Mutating a minibinder against an SRPBCC domain-containing protein

The target is an SRPBCC domain-containing protein from Actinomycetota.

Target sequence: MSRDVEATVDHDRRTATITTTFDHPPEAVWRLWSDPAAVARWWGPPGLPMTVDHHDLRPGGTVEVTVDAPGGTIRGRWDVIAVEPPRALRFTFSSDGLEPTEVDVRIVPEVDGSTQMVVTAGFTSEATFAHALAIGFVEGLSRSVAAAHDAL

Starting binder: NKKKKKNKSEEEEEEEENLVSFAKFLLKKIKKHNIKKYKEFSKKVKELKDDKDYKKLRKLAIIIGEEIEEKKIPLDFWEYIILEKHLKKLMKQ

This is the structural model for those sequences.
Amino acid sequence: MSRDVEATVDHDRRTATITTTFDHPPEAVWRLWSDPAAVARWWGPPGLPMTVDHHDLRPGGTVEVTVDAPGGTIRGRWDVIAVEPPRALRFTFSSDGLEPTEVDVRIVPEVDGSTQMVVTAGFTSEATFAHALAIGFVEGLSRSVAAAHDAL
Amino acid sequence: NKKKKKNKSEEEEEEEENLVSFAKFLLKKIKKHNIKKYKEFSKKVKELKDDKDYKKLRKLAIIIGEEIEEKKIPLDFWEYIILEKHLKKLMKQ
């Protein structure tokens, strides 16, 4: 049950939230984001190599990734807004040809020693949000977050 | 890319390989959701690839990509990025 994820959608805020719980302390869960080797293992597409070209997890810093994908190379970037180790991270994700999404990560320790991770993706417009929902974005983000369990 | 590190023939060959690779990605998505459309598209992609008719192959890839979007065939996060980036690139040519 360590791979269970819960997904919710908030139409008023134009957000999709994926929540999961790890049998690990908050510092280990934080490493999923703060360790470029870990990011390379789970953030990218299943079955396609992803390289972390730059990893500067500070306010105003960037994380830059490259995916060798069908049709050619795809680049992605986090523009880091806020960092509060080991509890919180907020960044804007962008990739070629797509409008940026805002990503908010919360890492919450539980009394039993486990750790909850809450990933919220936010969209700036109704049109972009509606399109993302229509094409399975929530399912895709859920699969990515579930895959993070394999990167601990 | 505005700057080229390869001669023109190598650049064209890379673009052709990328087009074929993208077409295969599109076929894989169609196959999971519509086997009849997959068979139609797959046959045509093979014919155009074997004939090296990359102009028509580009047009066909656009048609398949638009079908995926119109029919709302499910894509995960990275599949969506792959589709959108390369479909937009092909439409500019």
């Amino acid at each position: 049950m360590s791979r269970d994820v819960e997904a919710t959608v908030d139409h008023d805020r134009r957000t999709a939230t994926i929540t999961t719980t790890f049998d690990h302390p908050p510092e280990a869960v934080w490493r999923l984001w703060s360790d470029p080797a870990a990011v390379a293992r789970w953030w990218g597409p299943p079955g396609l190599p992803m390289t972390v070209d730059h990893h500067d997890l500070r306010p105003g810093g960037t994380v830059e990734v490259t995916v060798d994908a069908p049709g050619g190379t795809i680049r992605g970037r986090w523009d880091v807004i806020a960092v509060e180790p080991p509890r919180a991270l907020r960044f804007t994700f962008s990739s070629d040809g797509l409008e940026p999404t805002e990503v908010d990560v919360r890492i919450v320790p539980e009394v039993d020693g486990s750790t909850q991770m809450v990933v919220t993706a936010g969209f700036t417009s109704e049109a972009t949000f509606a399109h993302a929902l229509a094409i399975g974005f929530v399912e895709g983000l859920s699969r990515s977050v579930a895959a993070a369990h394999d990167a601990l | 890319n505005k700057k080229k590190k390869k001669n023109k023939s190598e650049e064209e060959e890379e673009e052709e390989e990328n087009l074929v690779s993208f077409a295969k990605f599109l076929l894989k998505k169609i196959k999971k959701h519509n086997i009849k459309k997959y068979k139609e598209f797959s046959k045509k992609v093979k014919e155009l690839k074997d004939d090296k008719d990359y102009k028509k192959l580009r047009k066909l890839a656009i048609i398949i990509g638009e079908e995926i979007e119109e029919k709302k065939i499910p894509l995960d996060f990275w599949e969506y990025i792959i589709l959108e980036k390369h479909l937009k690139k092909l439409m500019k040519q």

All structures and outcomes here are computed predictions, not measurements, and real binding may differ.

1. Q: Binder Ile82, in helix 4, rests against target Ala69. Does p.Ile82Val cost us any binding? A: Yes, predicted binding falls, and the starting design remains the running best. Valine only grazes target Ala69, Pro70 and Ile74, probably because it is too short to fill the space.

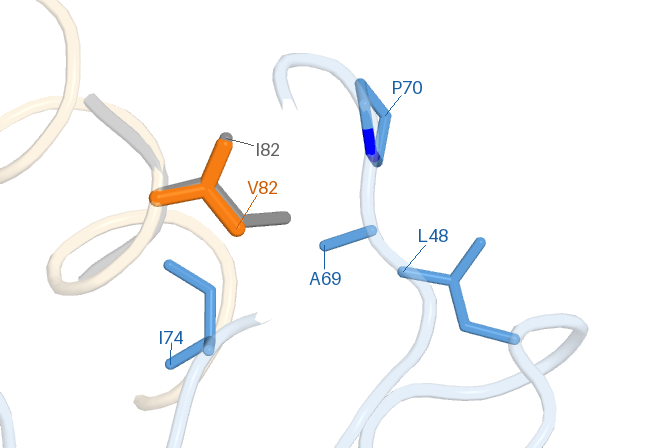
Binder p.Ile82Val, with the old side chain gray, the new one orange, and target Leu48, Ala69, Pro70 and Ile74 blue. Dashes in these pictures mark polar contacts in a single prediction; the text follows the consensus of the predictions, so the two can differ.

2. Q: Binder Trp78, in helix 4, hydrogen-bonds to the target's Trp43 backbone and contacts its Gly44, Pro45, Val67 and Phe93. True or false: p.Trp78Phe makes a weaker binder. A: False; predicted binding strengthens, and this becomes the running best. Phenylalanine sits against target Pro45 and Pro46, suggesting that a smaller, nonpolar ring suits these prolines well enough to outweigh the lost hydrogen bond.

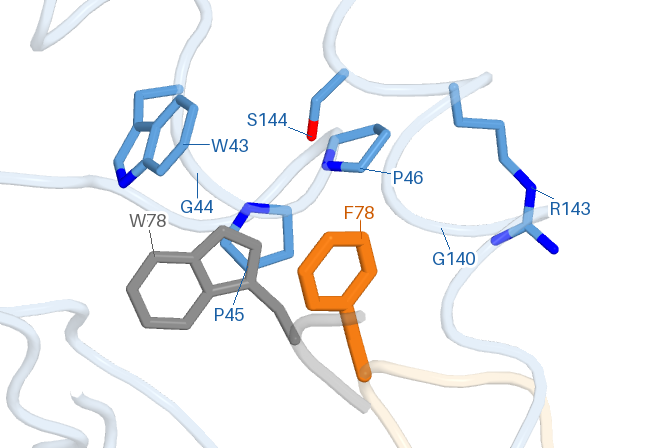
Binder p.Trp78Phe beside target Trp43, Gly44, Pro45 and Pro46.

3. Q: Binder Ser21 (helix 1) hydrogen-bonds to the target's Gly71 backbone, while binder Leu75 (loop) has no stable contact. Binder Lys85 (helix 4) meets target Thr73 and Ile74 and forms a salt bridge with Asp96, close to the target's positive Arg75. Do p.Ser21Arg, p.Leu75Thr and p.Lys85Val together favor or disfavor binding? A: They favor predicted binding, and all three join the running best. Arginine pairs with target Asp68, hydrogen-bonds to the Ala69 backbone and lies against Pro70. Valine touches target Asp96, and threonine has no lasting partner. The new salt bridge and relief of charge repulsion may both help, but neither is tested alone.

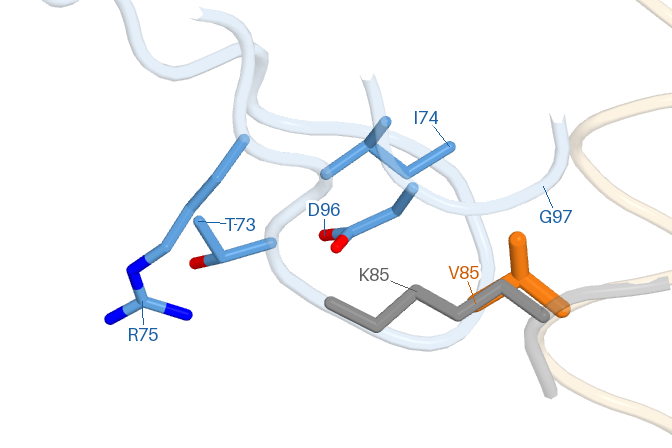
Binder p.Lys85Val beside target Ile74, Arg75 and Asp96.

4. Q: In helix 4, binder Phe77 nestles among target Leu98, Ile135, Gly136, Phe137 and Gly140, while binder Glu84 lacks a regular partner. Might the p.Phe77Tyr, p.Glu84Lys variant bind more poorly? A: Yes, poorer binding is expected, so neither is kept. Tyrosine gains a backbone hydrogen bond with target Ile135 but loses Leu98, Gly136 and Gly140. Its hydroxyl may suit this nonpolar patch badly, though the charge reversal could also matter.

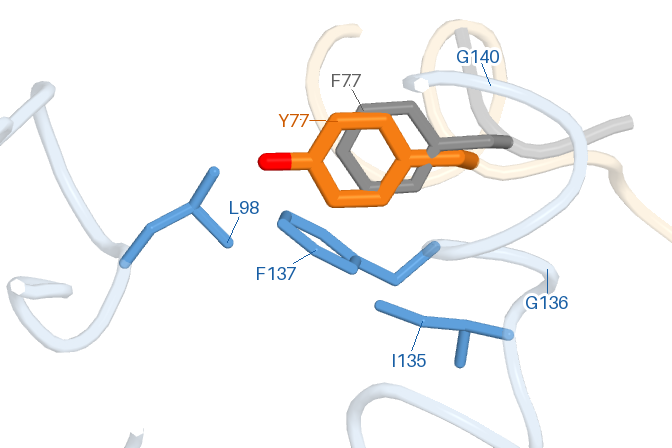
Binder p.Phe77Tyr beside target Leu98, Ile135 and Phe137.

5. Q: Binder Lys36, in helix 2, makes no persistent target contact. Does p.Lys36Glu cost us anything? A: Yes, much predicted binding is lost, and lysine stays. Glutamate has no partner either, yet the binder shifts and its Phe77 leaves target Leu98, Ile135 and Gly136. Local contacts do not explain this shift.

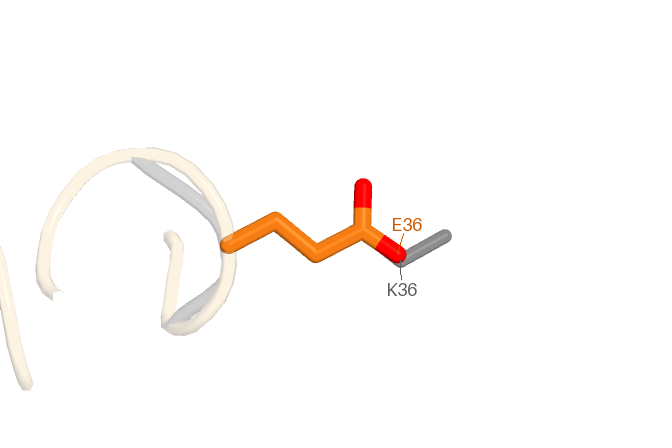
Binder p.Lys36Glu, with the old binder overlaid on the new pose and no target residue near enough to draw.

6. Q: Binder Ile82 now lies against target Ala69 and Pro70. True or false: p.Ile82His weakens binding. A: True, it is predicted to be far weaker, and we keep isoleucine. The variant cannot be placed reliably on the target. A polar ring is plausibly a poor substitute for an aliphatic chain on this nonpolar surface.

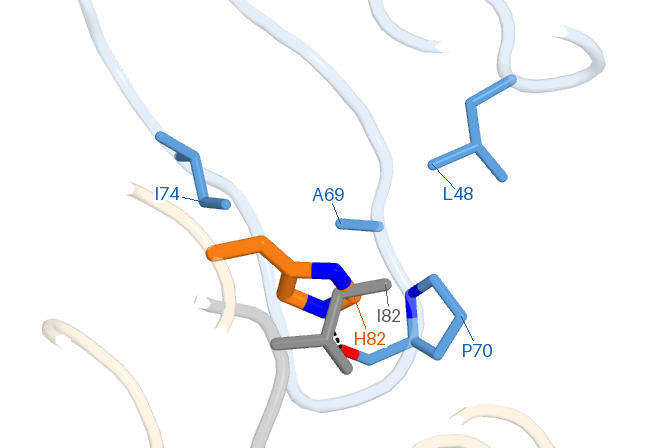
Binder p.Ile82His with target Leu48, Ala69, Pro70 and Ile74.

7. Q: In helix 1, binder Asn18 touches target Gly71 and Gly72, and binder Phe25 touches target Pro70. Binder Val85 meets target Asp96. Do p.Asn18Lys, p.Phe25Leu and p.Val85Gly favor or disfavor binding? A: They strongly disfavor modelled binding and are dropped. Lysine keeps both contacts, but leucine loses target Pro70, glycine scarcely reaches the target, and binder Arg21 loses its salt bridge. Reduced packing and glycine's tendency to loosen helices may share the blame.

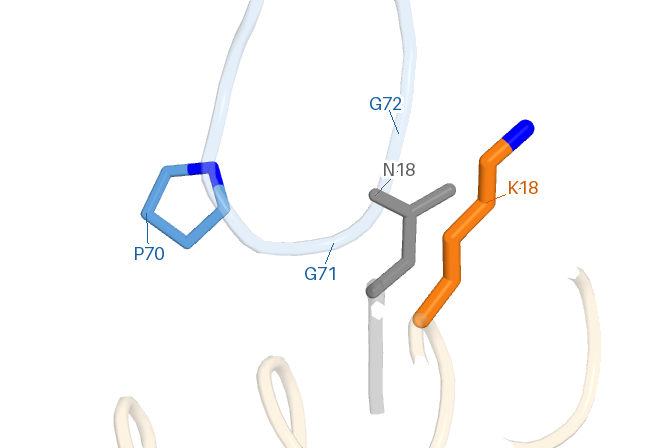
Binder p.Asn18Lys beside target Pro70, Gly71 and Gly72.

8. Q: Binder Arg21 pairs with target Asp68, binder Glu69 (helix 3) has no stable contact, and binder Phe78 covers target Pro45, Pro46 and Gly140. Might p.Arg21Gln, p.Glu69Lys and p.Phe78Trp give poorer binding? A: Yes, far poorer binding is expected, and none is retained. The binder moves, glutamine forfeits the salt bridge, lysine reaches target His131, and tryptophan again bonds to the target's Trp43 backbone. Losing the charge pair and reversing trial 2 probably both hurt.

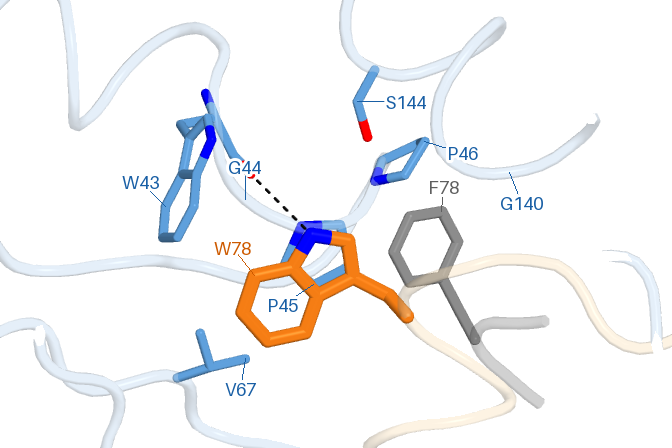
Binder p.Phe78Trp beside target Trp43, Pro45, Pro46 and Val67.

9. Q: Binder Asp76, in a loop, forms a salt bridge with target Arg143. In helix 4, binder Phe78 covers target Pro45 and Pro46, and binder Tyr80 leans on target Ile135. Do p.Asp76Ser, p.Phe78His and p.Tyr80Phe cost us binding? A: Yes, the computed loss is large, and the running best stands. In a shifted pose, serine touches target Pro46, histidine hydrogen-bonds to Trp43, and the new phenylalanine meets Ile135 and Phe137. The missing salt bridge or the polar ring at binder position 78 could be responsible.

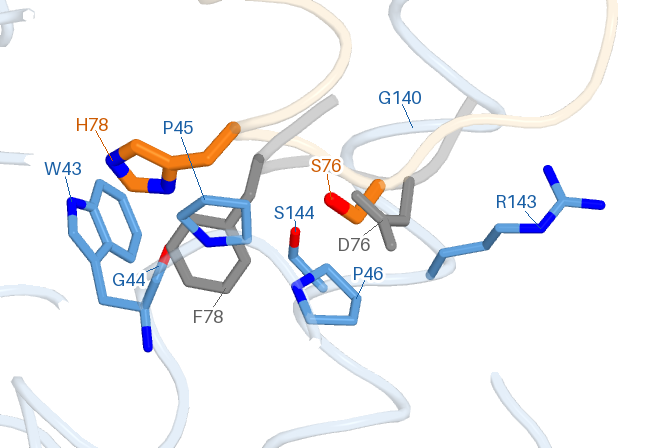
Binder p.Phe78His and p.Asp76Ser near target Trp43, Pro46 and Arg143, with the old binder overlaid on the new pose.

10. Q: Binder Phe41, in helix 2, has no lasting target contact. True or false: p.Phe41Tyr makes a weaker binder. A: True; predicted binding drops sharply, so phenylalanine stays. Tyrosine also lacks a target partner, while binder Phe22 loses its contact with target Pro70. The hydroxyl might disturb the binder's own packing, but the contacts hardly explain so large an effect.

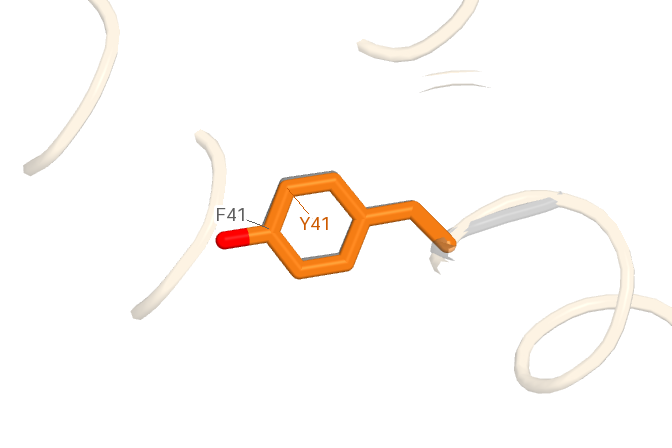
Binder p.Phe41Tyr, with the old binder overlaid on the new pose and no target residue within drawing range.

11. Q: In helix 4, binder Ile81 touches target Ile74 and Gly97. Binder His86 hydrogen-bonds to the target's Pro70 and Gly71 backbones and rests on its Gly71 and Gly72. Do p.Ile81Val and p.His86Met favor or disfavor binding? A: They favor predicted binding, and both enter the running best. Valine meets target Leu98, while methionine spans Gly71, Gly72 and Ile74. Better nonpolar fit may outweigh the lost hydrogen bonds, although neither mutation can claim the credit alone.

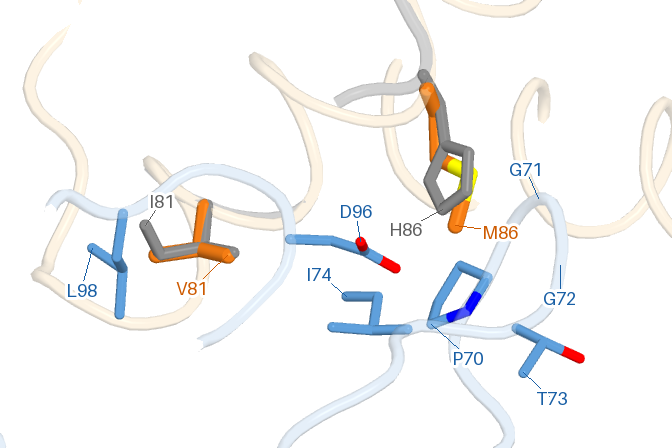
Binder p.His86Met and p.Ile81Val beside target Gly71, Gly72, Ile74 and Leu98.

12. Q: Binder Asn18 lies on target Gly71 and Gly72, with a backbone hydrogen bond to the former, and binder Phe77 occupies the patch around target Ile135. Might the p.Asn18Met, p.Phe77Tyr variant bind more poorly? A: Yes, much poorer binding is expected, and both are discarded. Both new residues preserve the old contacts, leaving the loss unexplained. A cost of burying tyrosine's hydroxyl would fit trial 4 too, but neither trial isolates it.

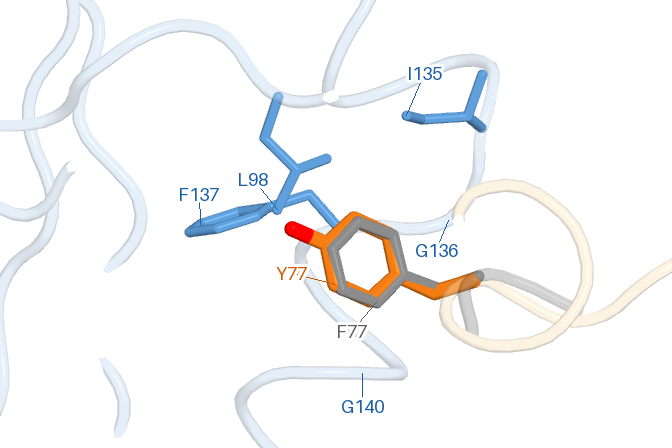
Binder p.Phe77Tyr among target Leu98, Ile135, Gly136, Phe137 and Gly140.

13. Q: Binder loop residues Asn1 and Asn34 have no regular target partners, while binder Met86 spans target Gly71, Gly72 and Ile74. Do p.Asn1Ser, p.Asn34Ser and p.Met86Phe cost us anything? A: No, predicted binding roughly holds, and the running best is unchanged. Binder Ser1 brushes target Asp53, binder Ser34 stays unengaged, and phenylalanine adds target Pro70 and Thr73. More contact need not mean a better design.

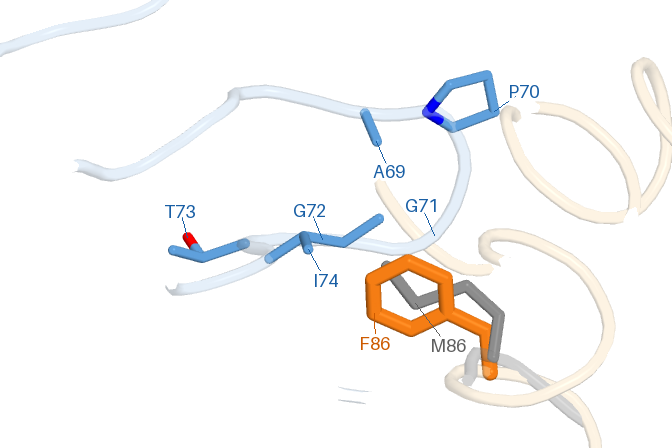
Binder p.Met86Phe beside target Pro70, Gly71, Gly72, Thr73 and Ile74.

14. Q: Binder Phe22, in helix 1, covers target Pro70 and Gly71, and binder Val85 touches target Asp96. True or false: p.Phe22Ile with p.Val85Ala weakens binding. A: True, modelled binding is far weaker, and neither is carried forward. No trustworthy bound arrangement emerges, so we can only suspect that the smaller side chains remove needed packing.

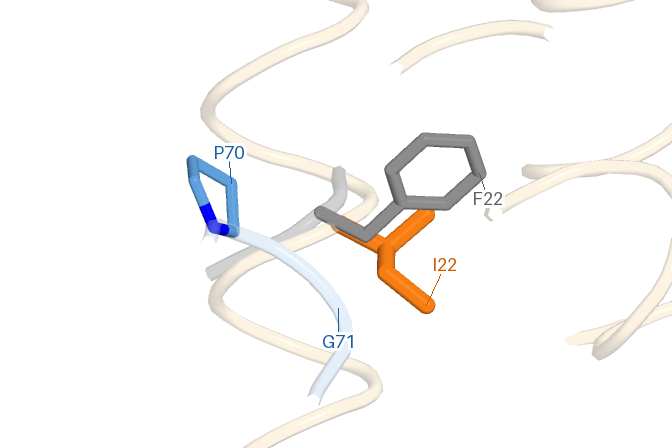
Binder p.Phe22Ile near target Pro70 and Gly71, with the variant overlaid on the earlier design's pose.

15. Q: Binder Phe25 rests on target Pro70. Does p.Phe25Tyr favor or disfavor binding? A: It disfavors predicted binding, so phenylalanine remains. Tyrosine still touches target Pro70, but the binder repositions. The added hydroxyl may be awkward to accommodate, though the contacts do not show why.

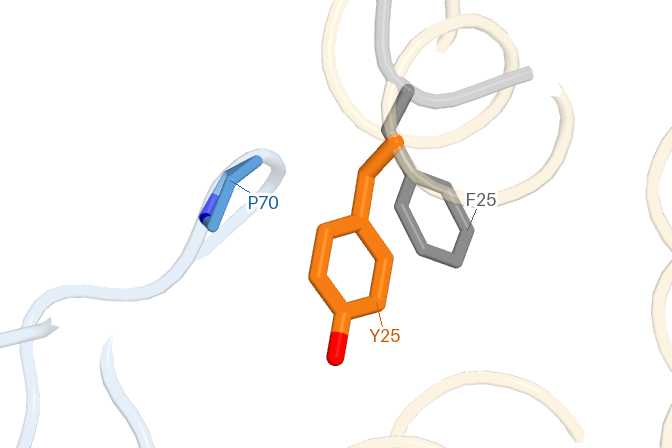
Binder p.Phe25Tyr beside target Pro70.

The overall best design comes from trial 11 and carries p.Ser21Arg, p.Leu75Thr, p.Trp78Phe, p.Ile81Val, p.Lys85Val and p.His86Met. Its interface is modelled with confidence, and it is predicted to bind far better than the starting binder.

Final binder: NKKKKKNKSEEEEEEEENLVRFAKFLLKKIKKHNIKKYKEFSKKVKELKDDKDYKKLRKLAIIIGEEIEEKKIPTDFFEYVILEVMLKKLMKQ

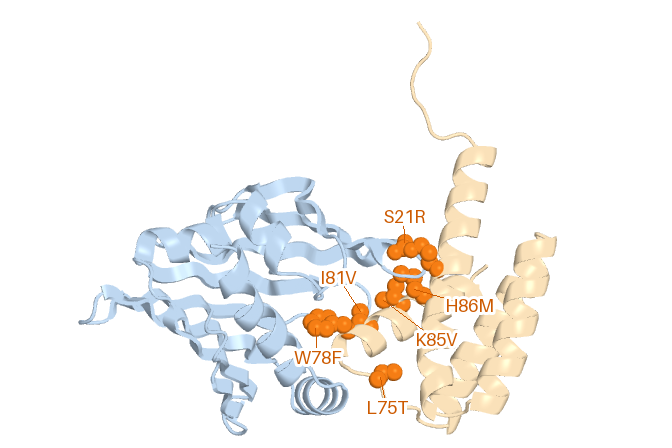
The final complex, with the target pale blue, the binder pale orange, and side chains that differ from the start as orange spheres.

What does this target want from a binder? The predictions favor a largely nonpolar face on helix 4. Binder Phe77 fills the patch around target Leu98, Ile135 and Phe137, binder Phe78 covers target Pro45 and Pro46, and binder Ile82 meets target Ala69. The binder's Val81, Val85 and Met86 complete this face, with phenylalanine apparently tolerated at 86. On helix 1, the binder's Phe22 and Phe25 press against target Pro70.

The favored design also holds salt bridges from binder Arg21 to target Asp68 and from binder Asp76 to target Arg143. Hydrogen bonds link binder Tyr80 to target His131 and the backbone of binder Asn18 to target Gly71.

On the binder, the predictions argue against tryptophan at 78, valine or histidine at 82, and tyrosine at 25. Less certainly, because the mutations come in groups, they disfavor tyrosine at 77, histidine at 78, smaller residues at 22, 25 or 85, and loss of either salt bridge. They also favor keeping binder Lys36 and Phe41, although neither makes a lasting contact with the target.